# Fitting a nanobody to ribonuclease VapC

How does a binder grip a surface that is both greasy and charged? On the ribonuclease VapC from Alphaproteobacteria, this site mixes prolines, leucines and aromatic rings with arginines and glutamate. Covering nonpolar groups pays, but a charge stripped of water needs a new partner.

A script tried swaps in a nanobody, building each mutant from the running best. All structures and binding outcomes here are computed predictions, with no measurements behind them.

Target: MILLDTDAVSNESKRVPDPNAAAWLASQVDGTLFLSVVTIDEIEYGIAKISKSGKEVAAQKLCAWRDGLVHRFSSRILPVTIEVSKRCGRLRAELGHGGYDILIAATAIEHGLVVATRNMKHFGPTGVSLVNPWT

Starting nanobody: QVKLEESGGGLVQAGGSLRLSCAASGRTEGIKIMGWFRQTPGKERELVAAIYVEEGVTHYADSVKGRFTISRDNAKSTVYLQMNSLKPEDTAVYYCAAFRVGVFRGYWGPGTQVTVSS

Numbering is sequential along each chain rather than by an antibody scheme.

## Phe104 to Tyr

Phe104, in the binder's CDR3 loop, nestled among the target's Val9, Leu25, Leu69, Arg72 and Phe73, while its backbone hydrogen-bonded to Glu12. With Tyr there, the binder was predicted to underperform the starting design. No reliable binding position emerged. Perhaps the added hydroxyl was awkward to accommodate in this version of the interface.

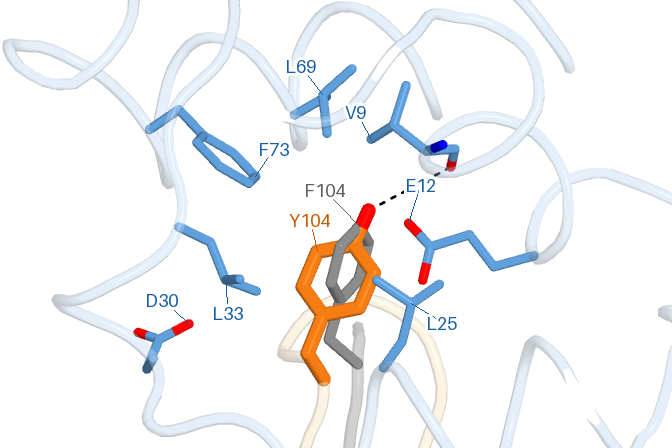
Phe104 to Tyr near the target's Leu25 and Phe73, with the old side chain gray, the new one orange and target residues blue. In every panel, a dashed line is a polar contact in that particular model; the text follows the consensus of the predictions, so the two can differ.

## Tyr52 to Trp, Val103 to Thr, Gly106 to Ala

Tyr52 in CDR2 lay against the target's Val16 and Pro17, hydrogen-bonding to the latter's backbone. In CDR3, Val103's backbone bonded to target Arg72, and Gly106 grazed Ala26. These swaps likely made a looser binder, according to the model. Its placement was uncertain; Trp may have been too bulky, but was not tested alone.

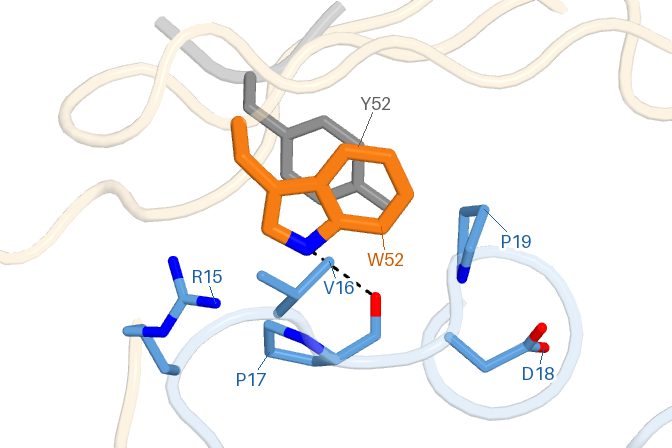
Tyr52 to Trp beside the target's Val16 and Pro17.

## Glu55 to Trp

Glu55 in CDR2 formed a salt bridge with the target's Arg15. The model's verdict on Trp was severely impaired binding, without a trustworthy pose. An aromatic ring can stack on arginine, but that probably could not replace the charge pair.

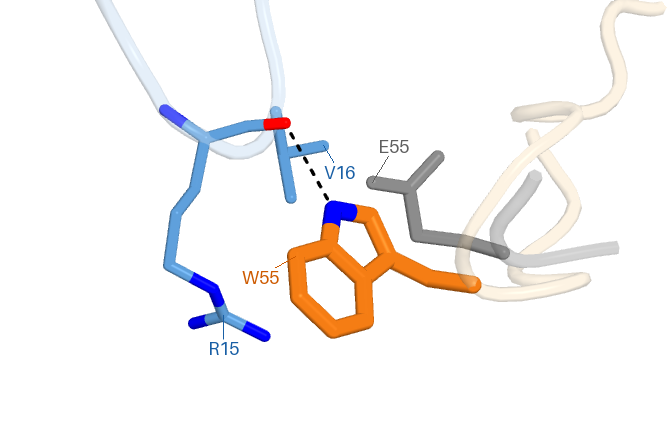
Glu55 to Trp near the target's Arg15 and Val16.

## Glu55 to Phe, Val103 to Trp, Phe104 to His

The old residues held the target's Arg15, Arg72 and the hollow around Leu25, respectively. Together, the swaps sharply lowered predicted affinity, and the binder found no settled position. Removing a salt bridge and putting a polar ring in a greasy hollow could each have contributed.

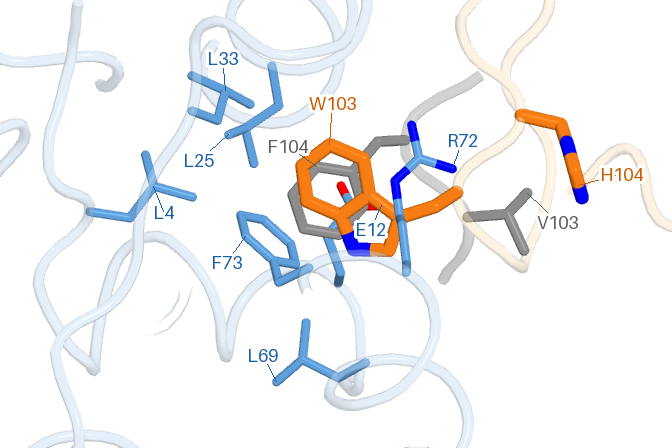
Phe104 to His and Val103 to Trp, overlaid on the earlier pose near the target's Leu25, Arg72 and Phe73.

## Ile33 to Val, Glu55 to Gln, Phe99 to Ala

Ile33 in CDR1 touched the target's Pro17, Glu55 paired with Arg15, and Phe99 in CDR3 covered Ala23 and Ala26. The swaps rendered the modelled binder far less sticky, with no dependable pose. Lost nonpolar surface and a neutralized acid were both plausible causes.

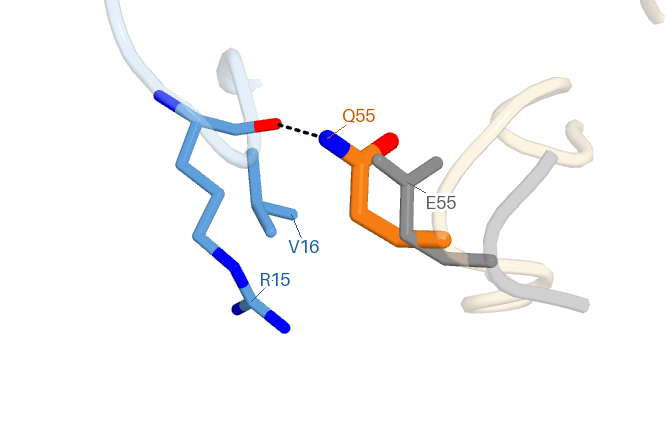
Glu55 to Gln beside the target's Arg15 and Val16.

## Tyr52 to Val

Tyr52 offered a ring to the target's Val16 and Pro17, plus a hydrogen bond. With Val in place, the binder was predicted to outbind the running best, and the swap was kept.

Val gave up the hydrogen bond but still touched both residues, and binder Val57 now reached Val16. Binder Arg105 also no longer sat close to the like-charged target Arg72. A compact side chain may have let the binder settle more comfortably.

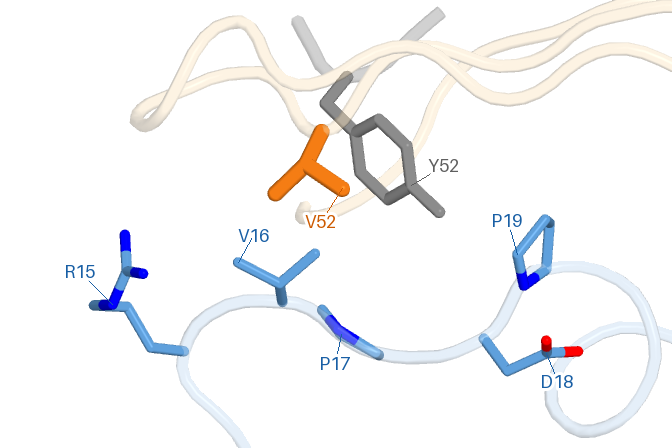
Tyr52 to Val against the target's Val16 and Pro17.

## Gly102 to Arg

Gly102 in CDR3 hydrogen-bonded through its backbone to the target's Glu12. The Arg mutant fell short of the running best in the predictions. Arg only skimmed target Glu12, Trp65 and Arg72, and the hydrogen bond vanished, suggesting that it offered too little in exchange.

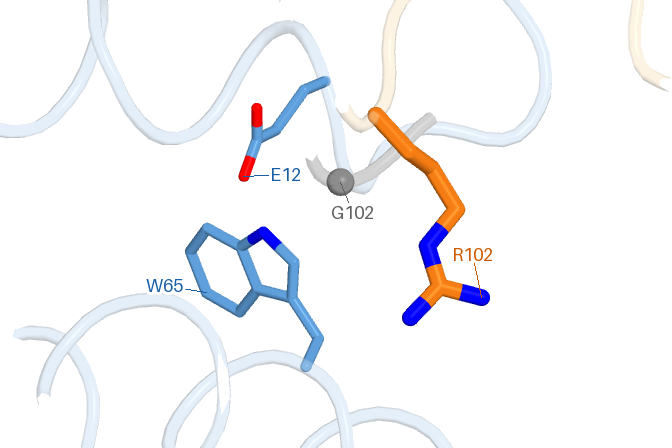
Gly102 to Arg near the target's Glu12 and Trp65.

## Glu55 to Asp, Arg100 to His, Val101 to Ala

Glu55 both leaned on and paired with the target's Arg15, while Arg100 and Val101 in CDR3 brushed Glu12. This set was expected to loosen binding. Asp kept the salt bridge but lost the packing, and binder Val52 slipped off target Pro17. The shorter acid may have fitted less well, though the other swaps clouded the picture.

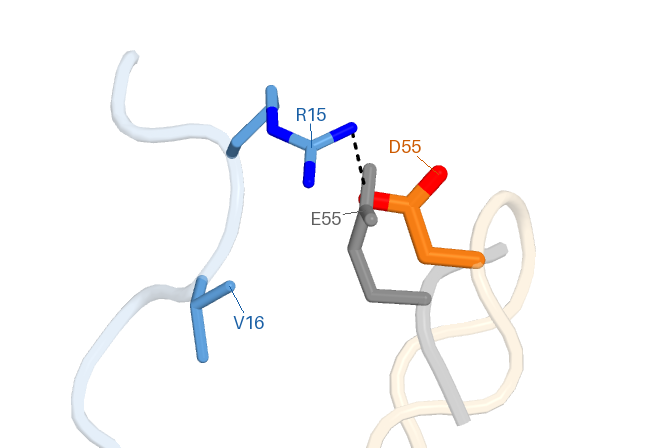
Glu55 to Asp beside the target's Arg15 and Val16.

## Val52 to Tyr, Arg105 to Leu

Val52 rested on the target's Val16 and Pro17, and Arg105 lightly touched Ala26. The model returned impaired binding. Tyr regained its hydrogen bond to Pro17, but binder Val57 left target Val16 and Phe99 left Ala22. That fitted a preference for a compact residue at 52, although Leu105 could also have mattered.

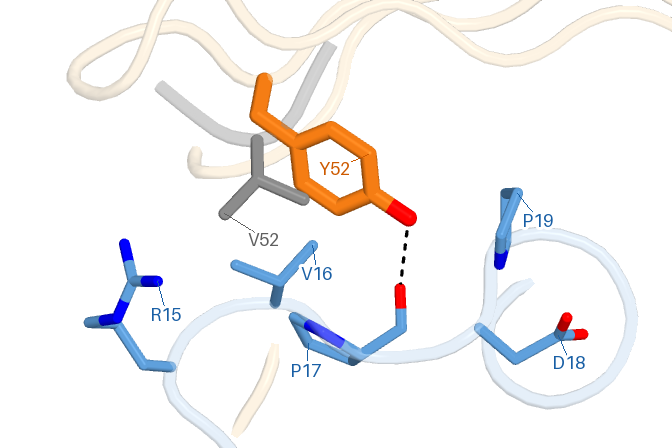
Val52 to Tyr against the target's Val16 and Pro17.

## Val57 to Leu, Val103 to Tyr, Gly106 to Ser

Val57 in CDR2 contacted the target's Val16, Val103's backbone bonded to Arg72, and Gly106 just reached Ala26. These swaps cut predicted affinity steeply and left the pose unresolved. All added bulk, so crowding was a possible cause.

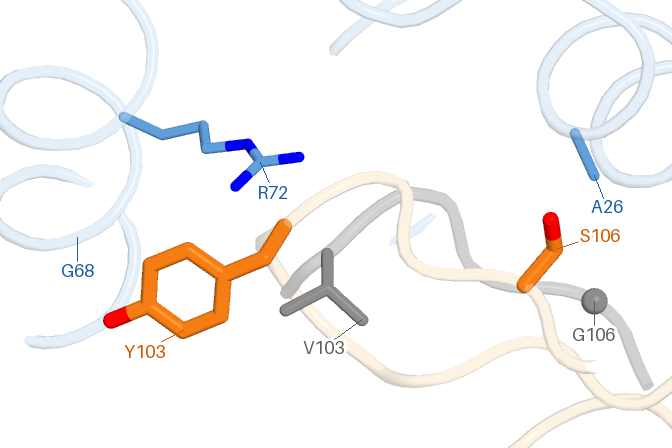
Val103 to Tyr and Gly106 to Ser near the target's Ala26, Gly68 and Arg72.

## Ile33 to Met, Val101 to Glu, Gly102 to Tyr

Ile33 lay across the target's Pro17 and Pro19, Val101 grazed Glu12, and Gly102's backbone bonded to Glu12. The swaps made the binder stickier in the model, and all were carried forward.

Met kept both prolines covered, and Glu101 made little contact. Tyr102 formed a backbone-to-backbone hydrogen bond with Glu12 and laid its ring against target Ser13 and Trp65. That added surface was a likely contributor, though no mutant isolated it.

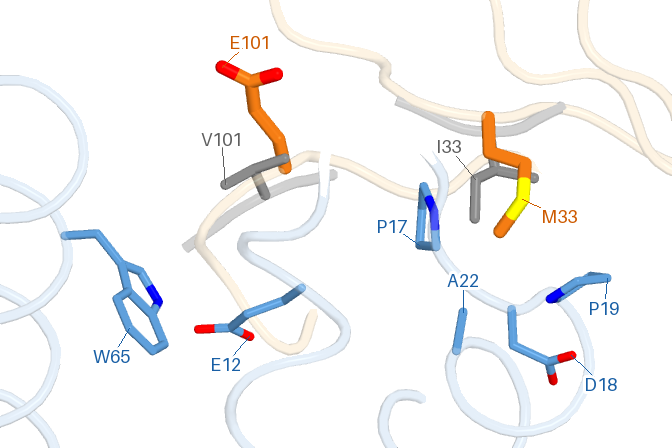
Ile33 to Met and Val101 to Glu near the target's Glu12, Pro17 and Pro19.

## Lys32 to Arg, Gly106 to Ala

Lys32 in CDR1 stretched along the target's Arg15 and Pro17, hydrogen-bonding to Arg15's backbone; Gly106 skimmed Ala26. With these swaps, the modelled binder trailed the running best badly.

Arg bonded to the backbones of target Glu12 and Lys14 instead. Binder Met33 lost target Pro17, while Tyr102 lost Ser13 and its backbone-to-backbone bond. The new contacts seemingly came at the expense of better ones.

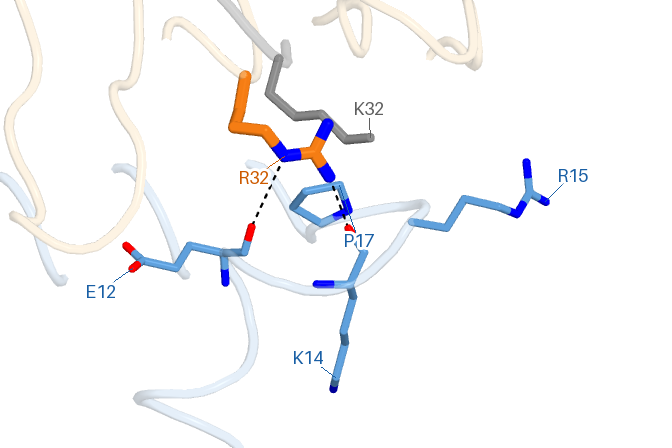
Lys32 to Arg among the target's Glu12, Lys14, Arg15 and Pro17.

## Glu55 to Arg

Glu55 sat against the target's Arg15. The Arg mutant was predicted to perform far below the running best. It still touched Arg15, but now set positive charge beside positive charge. Repulsion probably disturbed the neighbors too, since binder Lys32 lost its bond to Arg15 and Val52 left Pro17.

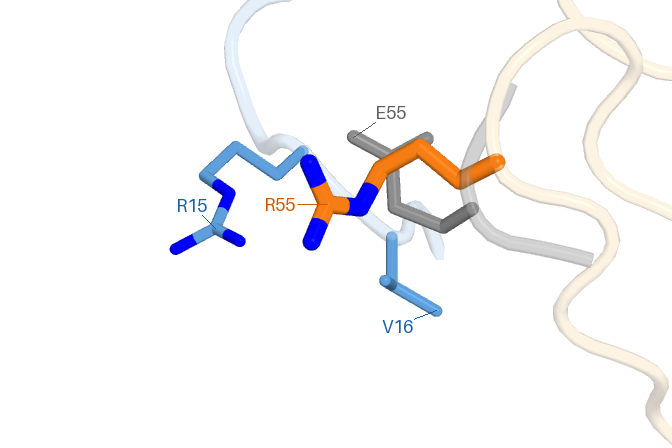
Glu55 to Arg next to the target's Arg15 and Val16.

## Met33 to Glu, Tyr102 to Ala, Phe104 to Ser

Met33 covered the target's Pro17 and Pro19, and Tyr102 met Ser13 and Trp65. Phe104 by now filled a hollow lined by target Leu4, Val9, Leu25, Leu33 and Phe73. The swaps made for a much looser predicted binder, with no credible placement. Stripping nonpolar contact from all these patches was presumably too costly.

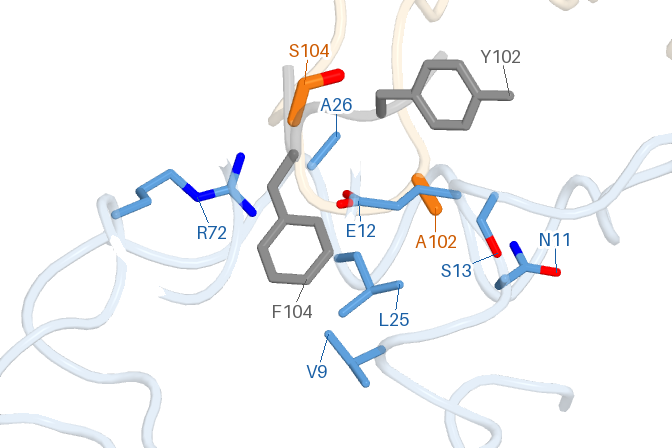
Phe104 to Ser and Tyr102 to Ala, overlaid on the earlier pose near the target's Val9, Ser13 and Leu25.

## Lys32 to Asp, Tyr102 to Ala, Phe104 to Trp

Lys32 held the target's Arg15 backbone, Tyr102 leaned on Trp65, and Phe104 occupied the hollow. Computed binding was heavily impaired, and the pose was uncertain. Asp cannot donate lysine's hydrogen bond, Ala lacks a ring and Trp may have been oversized, but their effects could not be separated.

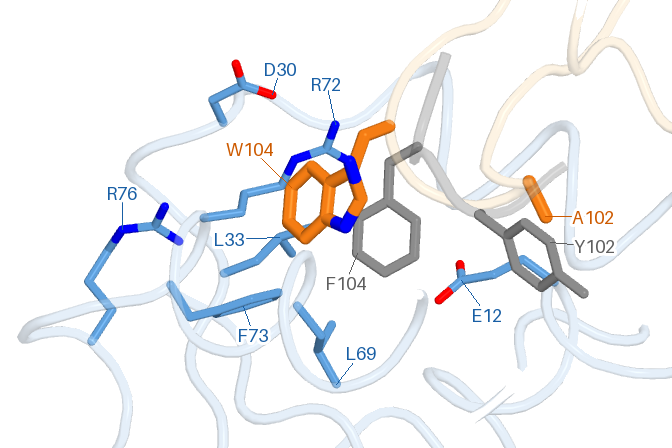
Phe104 to Trp and Tyr102 to Ala near the target's Glu12, Leu33 and Phe73.

## Val52 to Pro, Glu55 to Tyr, Phe104 to Ser

Val52 and Glu55 gripped the target's loop from Arg15 to Pro17, while Phe104 sat beside Leu25 and Phe73. Predicted affinity dropped greatly, with no convincing pose. The swaps plausibly undermined both ends of the interface at once.

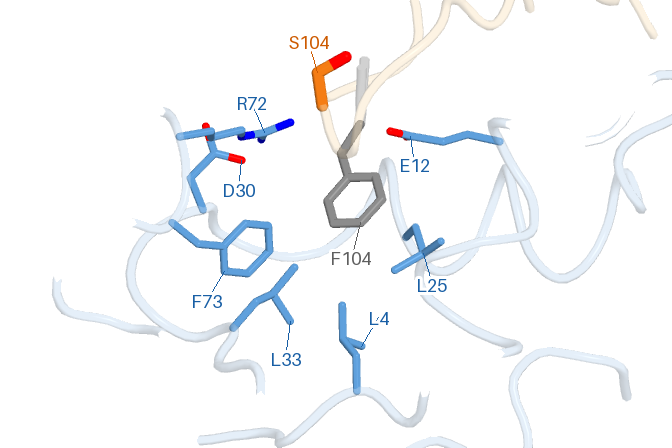
Phe104 to Ser near the target's Leu4, Leu25 and Phe73.

## Phe104 to Tyr, revisited

Phe104 still occupied the target's hollow, but the binder now carried Val52, Met33, Glu101 and Tyr102. Here Tyr left the modelled binder about as sticky as before, so Phe stayed.

Tyr kept target Leu25, Leu33 and Phe73, lost packing with Leu4, Val9 and Glu12, and gained a hydrogen bond to Asp30. A partner for the hydroxyl may have offset those losses. The same swap can fare differently in a different background.

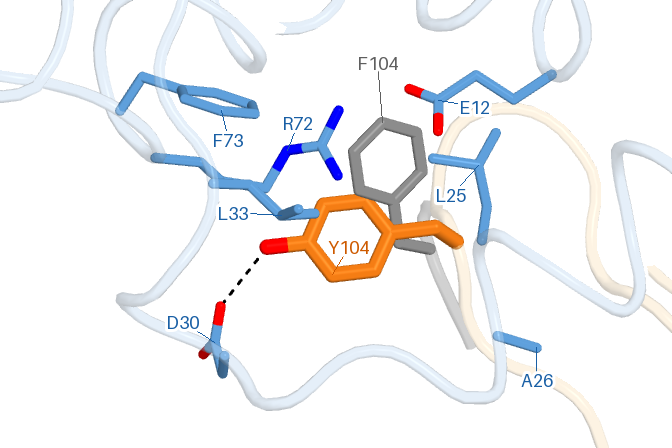
Phe104 to Tyr near the target's Leu25, Asp30 and Phe73.

## Arg100 to Glu, Val103 to Ser

Arg100 had no persistent target contact, and Val103 only brushed the target's Glu12 and Arg72. With both swaps in place, the binder was predicted to outbind the running best, and both were kept. The contacts were essentially unchanged and did not explain the gain.

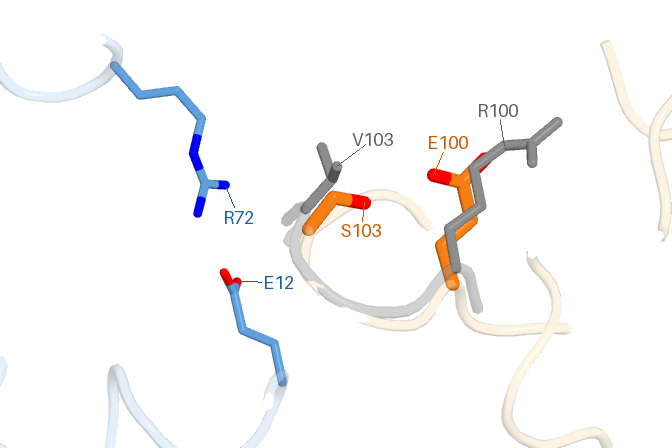
Val103 to Ser and Arg100 to Glu near the target's Glu12 and Arg72.

## The overall best

That last mutant was the overall best, with a confidently modelled interface and much better predicted binding than the start. It carried Met33, Val52, Glu100, Glu101, Tyr102 and Ser103.

Final nanobody: QVKLEESGGGLVQAGGSLRLSCAASGRTEGIKMMGWFRQTPGKERELVAAIVVEEGVTHYADSVKGRFTISRDNAKSTVYLQMNSLKPEDTAVYYCAAFEEYSFRGYWGPGTQVTVSS

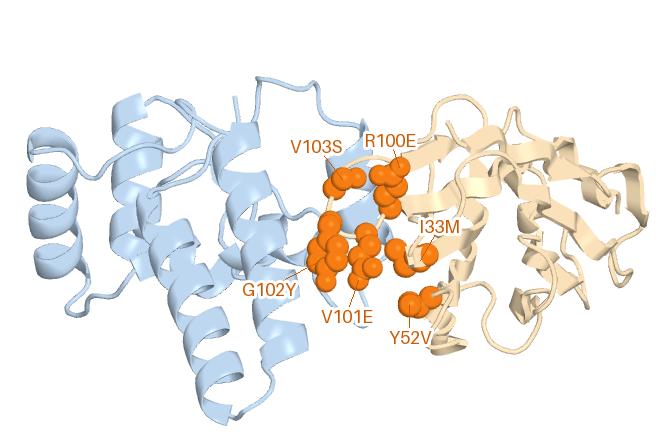
The final complex, with the target pale blue, the binder pale orange and changed side chains as orange spheres.

## What VapC wants from a binder

Along the target's Arg15 to Pro19 stretch, the predictions favored Glu55 opposite Arg15, compact Val52 and Val57 against Val16, and nonpolar Met33 over the prolines. Lys32 supplied a hydrogen bond to the target's backbone.

Against the helices, they favored aromatic rings: Phe104 in the nonpolar hollow, Tyr102 beside Trp65 and Phe99 over the alanines, with the CDR3 backbone bonded to target Glu12. Tyr at 104 was tolerated only in the later background. The binder's framework residues Phe37, Leu47, Ala50 and Trp108 completed the cover from target Pro19 to Ala23.

The predictions argued against replacing Glu55, especially with a positive or bulky residue, and against Arg at 102. Large rings at 52 and small polar residues at 104 also looked unfavorable, though much of that evidence came from combined swaps.